# Minibinder edits at a helical site on a winged helix-turn-helix regulator

A phenylalanine on the target's last helix offers a broad aromatic face at one end of a leucine-rich binding site. The target is a winged helix-turn-helix transcriptional regulator from the Chryseobacterium group, possibly a single domain of it. Every structure here was modelled, and every verdict on binding was computed, with nothing measured.

Target sequence: MRKEHSTNTLNEIHIHNSCSLQYAVDLISKRWSLIILCRLQKGKMRFNELYKSIDKITERMLSLRLKELENQKLIKKEIIYQVPLNTEYELTELGLKLSNTFNELRAFGEIHKKALKK

Starting binder sequence: SEIAAARKKERKKARAEMRKYLSEDEIEELFGMVDDMLPEAFGGGDDDDLDDELKKAKKRFVKAAYRFAELIAEIVSNVRAAAQ

Predicted starting complex, target first:
């Protein structure tokens, strides 16, 4: 729960930067973003391979999420000259670190749930 | 306690890295989010009574939570640079 009024009073100047912080956290939390990173932990994948591996995503949404992840520098795109044109995606070092860190957080959540059930 | 000491150590390390990307006010905001991720029992006085596996898991979680904050700081910097 955020502190109420002290934040709001100063936020007119800080909002661009503070909104960017919350916005970046929200981007990582967006539907599909984490599962895309999860798929890429296994290796480079082409657009159509990612599309087929993620249930219920549309091509438009996948394209949007990949662009966002690239802007965040969590993935990188390589154009492999082929006939037809091939594009592969892979995690950057930052993307790999983020995915590993998130896996650690998730793993603890499961351990903690089990400890509470005892 | 070991968990409280680990938390203090990791927070100090994370702040040093995050200063490369964020202001002190922004760092404190992210640390607020980290604090919300850490269960209330992580700072409790009962650490020494935990079995060793749970204690290890809590220490790993504390470390992972602060590494997450560092990574968010770097991601924010990347998003800001891309918007220019």
């Amino acid at each position: 729960m955020r502190k109420e009024h002290s934040t709001n009073t100063l936020n007119e100047i800080h909002i661009h930067n503070s909104c960017s912080l919350q916005y970046a956290v929200d981007l990582i939390s967006k539907r599909w973003s984490l599962i895309i990173l999860c798929r890429l932990q296994k290796g480079k994948m082409r657009f159509n391979e990612l599309y087929k591996s993620i249930d219920k995503i549309t091509e438009r949404m996948l394209s949007l999420r990949l662009k966002e992840l690239e802007n965040q520098k969590l993935i990188k795109k390589e154009i492999i000259y082929q006939v037809p044109l091939n594009t592969e995606y892979e995690l950057t070092e930052l993307g790999l670190k983020l995915s590993n860190t998130f896996n650690e957080l998730r793993a603890f959540g499961e351990i903690h749930k089990k400890a509470l059930k005892k | 306690s070991e968990i409280a000491a680990a938390r203090k150590k990791e927070r100090k390390k994370a702040r040093a890295e995050m200063r490369k990307y964020l202001s002190e006010d922004e760092i404190e905001e992210l640390f607020g989010m980290v604090d919300d991720m850490l269960p209330e029992a992580f700072g409790g006085g009962d650490d020494d009574d935990l079995d060793d596996e749970l204690k290890k898991a809590k220490k790993r979680f504390v470390k992972a939570a602060y590494r997450f904050a560092e990574l968010i700081a770097e991601i924010v910097s990347n998003v800001r640079a891309a918007a220019q």

The 84-residue binder began with its third helix running from that phenylalanine, target F108, past target L105, L98 and L94 to target Q72. Its second helix touched target L21. A script made each variant by editing the running best, and the two were then compared.

## 1. F68L

F68L was predicted to bind better than the starting design. In the middle of helix 3, the phenylalanine had rested against target L98, T101 and L105, whereas the leucine met target F102. A smaller, branched side chain may fit this hydrophobic patch more comfortably than a rigid ring. The variant became the running best.

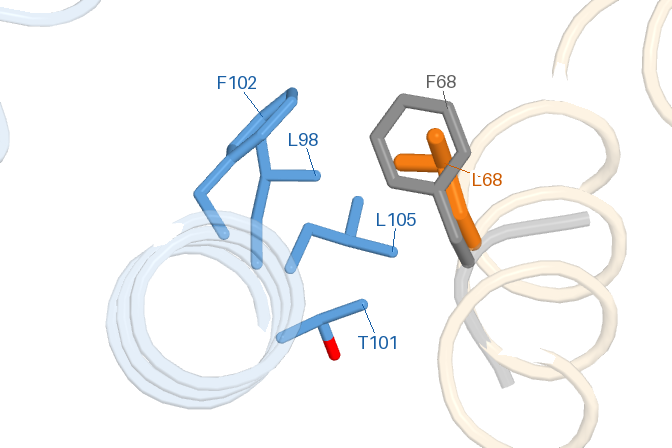
F68L beside target L98, T101, F102 and L105, with the old side chain gray, the new one orange and target residues blue. Here and below, any dashes link polar atoms that lie close in one sampled model; the discussion ignores those that don't recur across predictions.

## 2. F61Y/V76I

Computed binding held level with F61Y/V76I. Both edits lay in helix 3. Tyrosine kept the phenylalanine's contacts with target L105 and F108, while the larger side chain at binder position 76 exchanged target L21 for A24. Both preserved the local chemistry, and neither was kept.

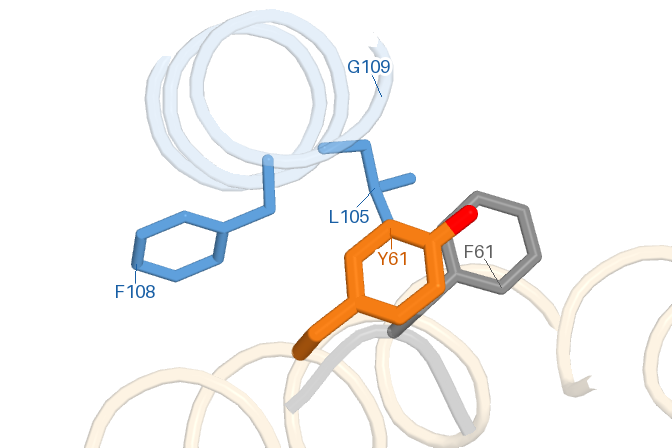
F61Y with target L105, F108 and G109.

## 3. I3V

I3V made no appreciable difference to the prediction and was set aside. Neither side chain at this helix 1 position had a lasting contact with the target. Elsewhere, binder L54 lost touch with target A115, apparently at little cost.

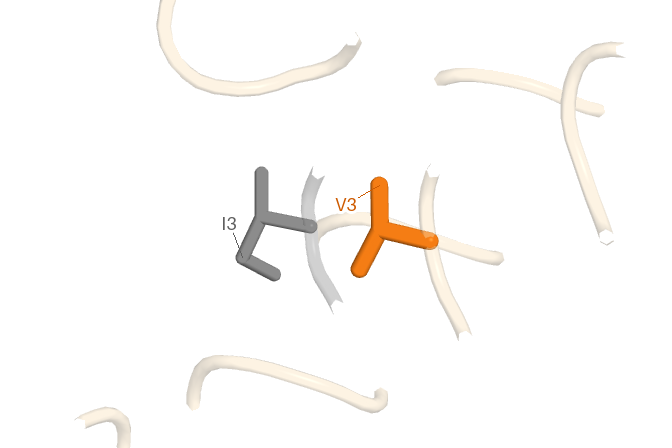
I3V, with no target residue near enough to be drawn.

## 4. F61E

With F61E, the binder was less likely to bind, by the model. Glutamate still touched target F108 and added a hydrogen bond to target H112, but it lost target L105. The new bond probably could not repay the cost of replacing an aromatic ring with a charge beside hydrophobic side chains. The edit was dropped.

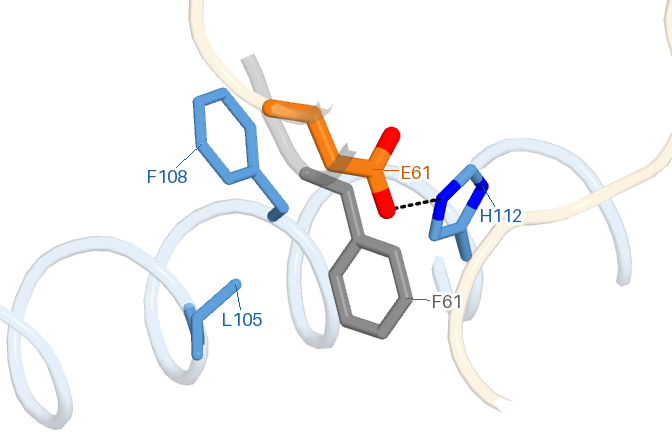
F61E with target L105, F108 and H112.

## 5. E29D/E53D/A64S

E29D/E53D/A64S was inferior by the score and was discarded. In helix 2, glutamate 29 had leaned on target L21, but the shorter aspartate only grazed target S18, C19 and L21. Binder position 53 made no stable contact in either form. Serine 64 kept the alanine's contact with target L105 and hydrogen-bonded to target E104, while binder R60 lost its salt bridge to that glutamate. Shorter reach or added polarity could have mattered, but the edits were not separated.

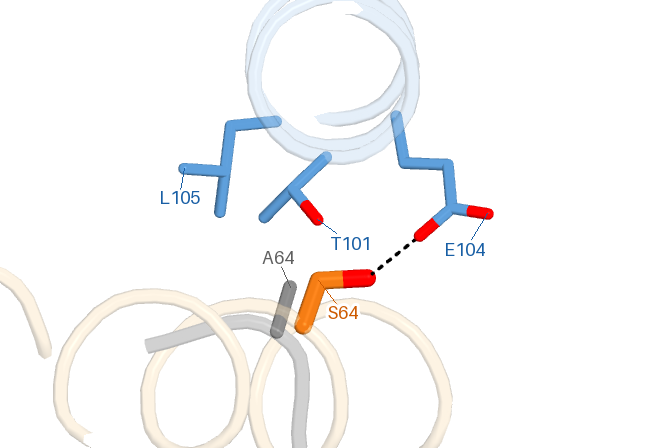
A64S with target T101, E104 and L105.

## 6. E29G/R60H

Computed binding went down with E29G/R60H. Glycine gave up the contact with target L21, histidine touched target E104 without the arginine's salt bridge, and the binder shifted on the target. Glycine also tends to destabilize helices. Either edit could have been responsible, and neither was retained.

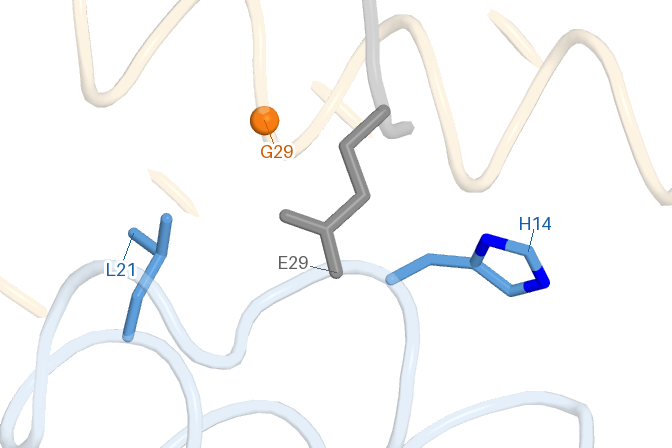
E29G with target H14 and L21.

## 7. E29Q

E29Q was predicted to bind about as well as the running best, which stayed in place. Glutamine lay against target L21 as glutamate had, although binder L54 lost target A115. The charge at binder position 29 therefore seemed dispensable when side-chain length was preserved.

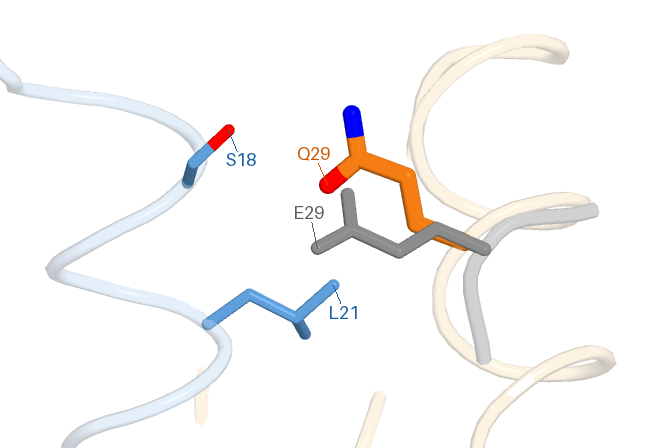
E29Q with target S18 and L21.

## 8. F61Y/R67T

F61Y/R67T was superior by the score. Tyrosine again kept target L105 and F108. Further along helix 3, arginine 67 had only brushed target T101, whereas the compact threonine settled against it. Because F61Y had appeared in a neutral variant, threonine was the likelier contributor, though it was not tested alone. Both edits entered the running best.

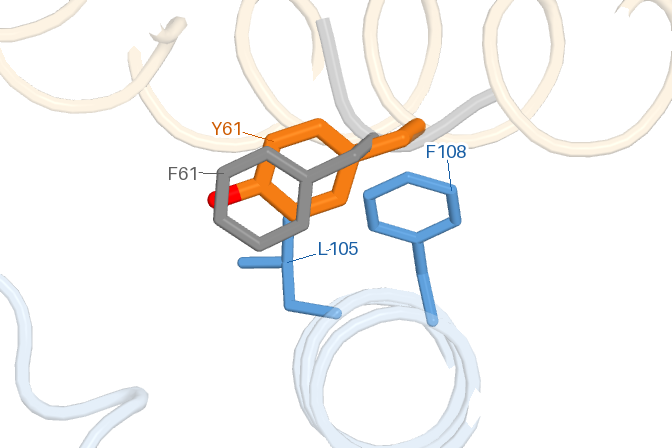
F61Y with target L105 and F108.

## 9. E29Q/D51P/A82I

The prediction hardly moved with E29Q/D51P/A82I. Glutamine preserved the contact with target L21, and the binder's loop position 51 remained outside the interface. Near the end of helix 3, isoleucine 82 made fuller contact with target N71 than alanine had. None of the three was adopted.

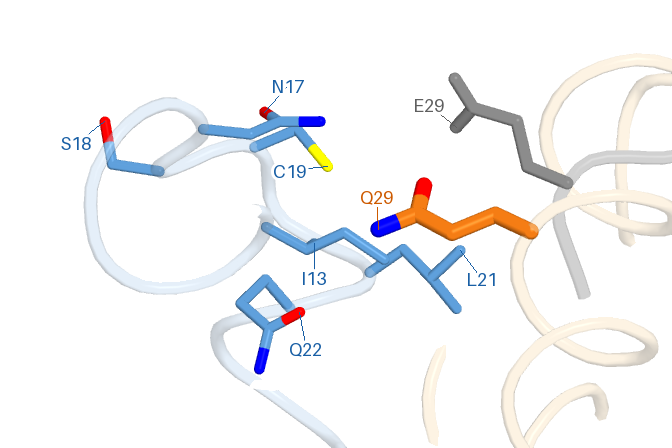
E29Q with target I13, N17, S18, C19, L21 and Q22.

## 10. L30Q/M33V/L71N

L30Q/M33V/L71N was predicted to bind far worse and was rejected. The model could not place this binder reliably, so no new contacts could be assigned. Previously, binder L30 had covered target L21, binder L71 had covered target L94, K97 and L98, and binder M33 had no consistent partner. Making both leucines polar plausibly removed important hydrophobic packing, although each edit's share was unknown.

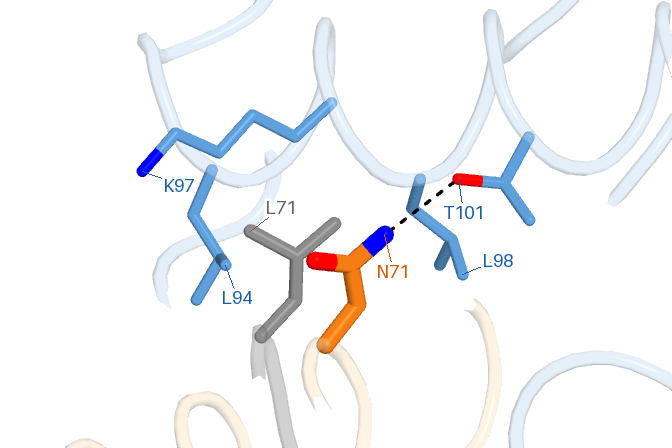
Binder edit L71N with target L94, K97, L98 and T101.

## 11. D36Y

D36Y left computed binding essentially unchanged. Neither aspartate nor tyrosine at this helix 2 position engaged the target consistently, so the added ring had no evident partner. The edit was not kept.

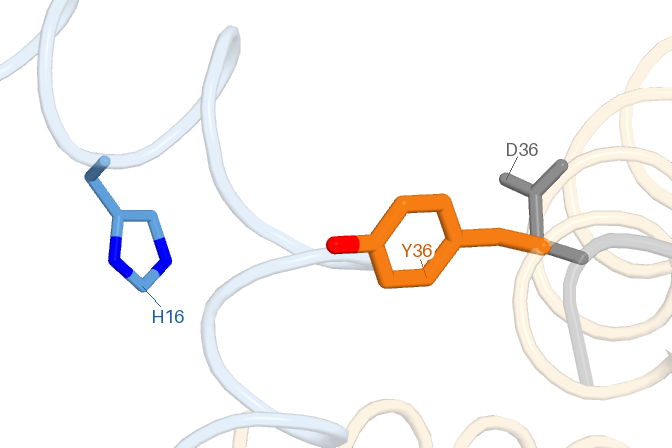
D36Y with target H16.

## 12. G44D/Y61F/Y66F

G44D/Y61F/Y66F was on a par with the running best by the score and did not replace it. Binder positions 44, in a loop, and 66, in helix 3, had no steady target partners before or after. Phenylalanine 61 held target L105 and F108 as tyrosine had, and binder A82 gained contact with target N71. The ring at position 61 appeared to matter more than its hydroxyl.

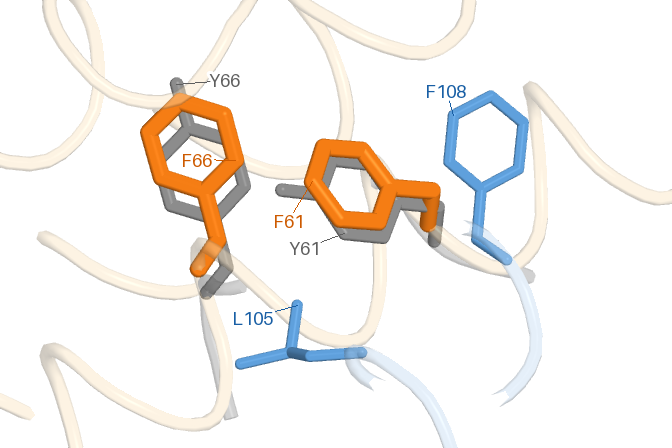
Y61F and Y66F with target L105 and F108.

## 13. A82I

On its own, A82I was neither more nor less likely to bind, by the model. Isoleucine again turned a glancing contact with target N71 into a full one. Hydrophobic bulk against a polar residue at the rim probably offered little, and alanine was retained.

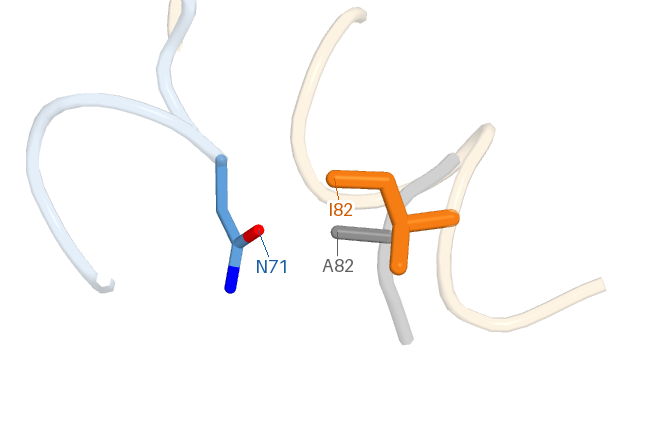
A82I with target N71.

## 14. E29Q

Applied to the current running best, E29Q again left predicted binding about the same and was not adopted. Glutamine now only skimmed target L21, and binder R60 lost its salt bridge to target E104. Neither interaction appeared essential in this design.

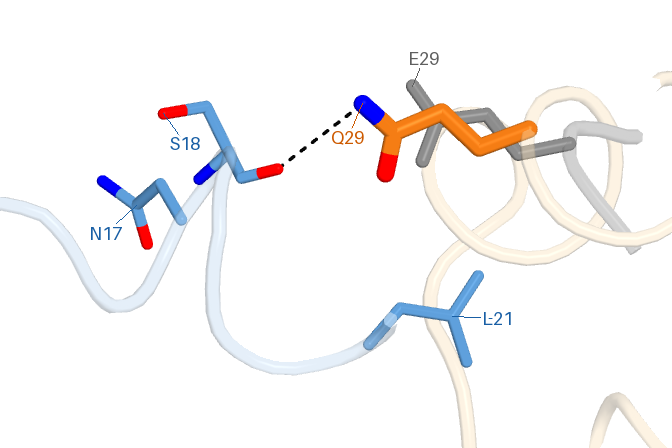
E29Q with target N17, S18 and L21.

## 15. P39L/R60L/I75L

Computed binding went up with P39L/R60L/I75L, and all three edits were carried forward. Leucine 60 traded the salt bridge with target E104 for packing against target F108, which binder A57 and K58 no longer touched. Leucine 75 kept target L74 but exchanged target I28 and Q72 for A24. Binder position 39 had no stable target contact in either form, though removing proline may have steadied helix 2.

Along that helix, binder E26 gained packing and a hydrogen bond with target S18, and binder E29 moved from target L21 to I15. The benefit could not be assigned to one edit.

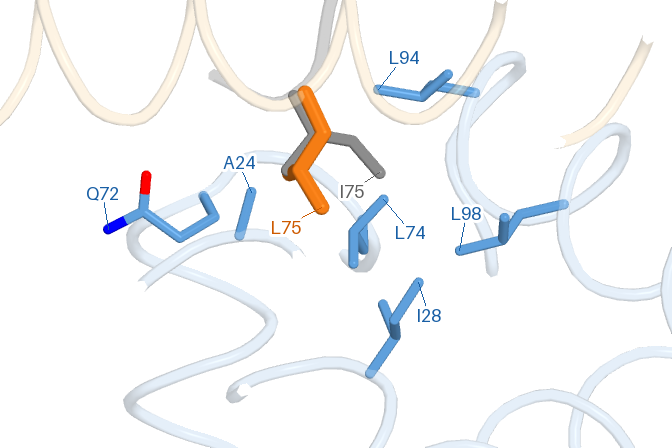
I75L with target A24, I28, Q72, L74, L94 and L98.

## 16. R80S

R80S was less likely to bind, by the model. Near the end of helix 3, arginine had hydrogen-bonded to target S18 and S20 and lain against the latter. Serine scarcely reached target S20. These polar partners seemed to need a long hydrogen-bond donor, and arginine stayed.

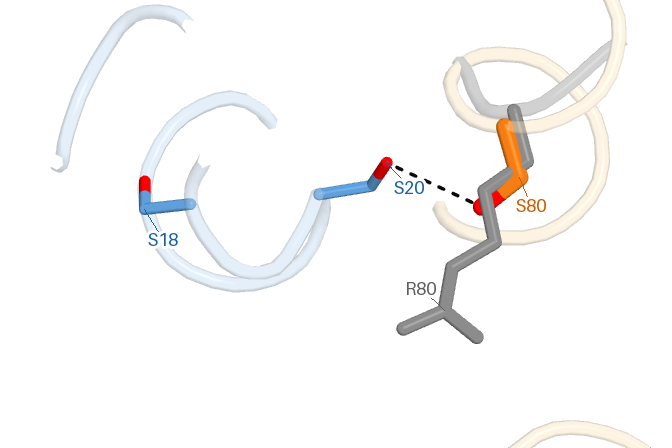
R80S with target S18 and S20.

## 17. L60R/T67R/L75I

L60R/T67R/L75I, which restored three starting residues, was inferior by the score and was dropped. Arginine 60 left target F108 and regained the salt bridge to target E104, while binder F42, A57 and K58 took up contact with target F108. Isoleucine 75 returned from target A24 to I28 and Q72. Arginine 67 touched target T101 but brought its positive charge close to target K97. Binder E26 and E29 also lost hydrogen bonds to target S18 and N17, respectively. Charge repulsion and the loosening of helix 2 were both plausible causes.

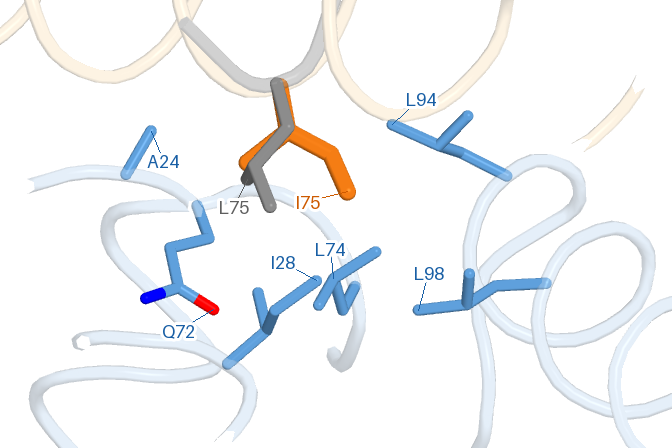
L75I with target A24, I28, Q72, L74, L94 and L98.

## 18. Y61A/A64L/V79Y

Computed binding fell sharply with Y61A/A64L/V79Y, and the variant was rejected. No dependable bound arrangement emerged. Binder Y61 had covered target L105, F108 and G109, and binder A64 had sat against target L105. Binder V79 had nestled among target S20, Y23, A24 and Q72, with a backbone hydrogen bond to the last. Losing a ring while enlarging two small interface residues could have created both a gap and crowding, but these effects were not distinguished.

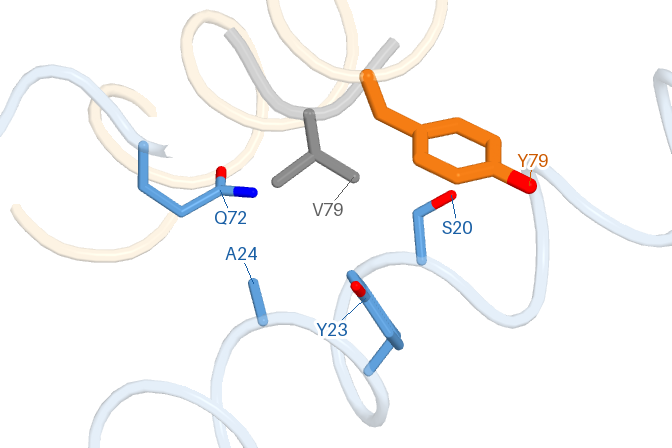
V79Y with target S20, Y23, A24 and Q72.

## The best design and what the predictions favored

The best design was variant 15, carrying P39L/R60L/F61Y/R67T/F68L/I75L. It was predicted to bind far better than the starting design, and its interface was modelled with confidence.

Final binder sequence: SEIAAARKKERKKARAEMRKYLSEDEIEELFGMVDDMLLEAFGGGDDDDLDDELKKAKKLYVKAAYTLAELIAELVSNVRAAAQ

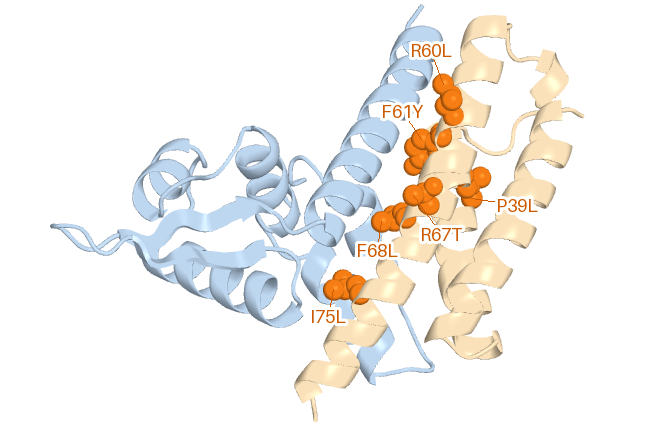
The final complex, with the target pale blue, the binder pale orange and side chains that differ from the start as orange spheres.

The predictions favored a largely hydrophobic face on helix 3. Binder position 61 suited either phenylalanine or tyrosine against target L105 and F108, and position 68 preferred leucine to phenylalanine near target F102. Binder L71 covered target L94 and L98, while the small A64 and V79 filled spots beside target L105 and A24. Leucine at 60, threonine at 67 and leucine at 75 were also favored, though only in combined edits.

Helix 2 contributed L30 against target L21. Polar contacts with the target's loop around N17 and S18 came from binder E26, E29 and R80, and only arginine 80 was shown on its own to matter. The salt bridge to target E104 proved expendable, and extra bulk at binder positions 36 and 82 brought no computed gain.

The predictions argued most directly against a negative charge at binder position 61 and against shortening arginine 80 to serine. Combined edits also suggested avoiding polar residues at 30 and 71, bulky ones at 64 and 79, and a positive charge at 67 beside target K97.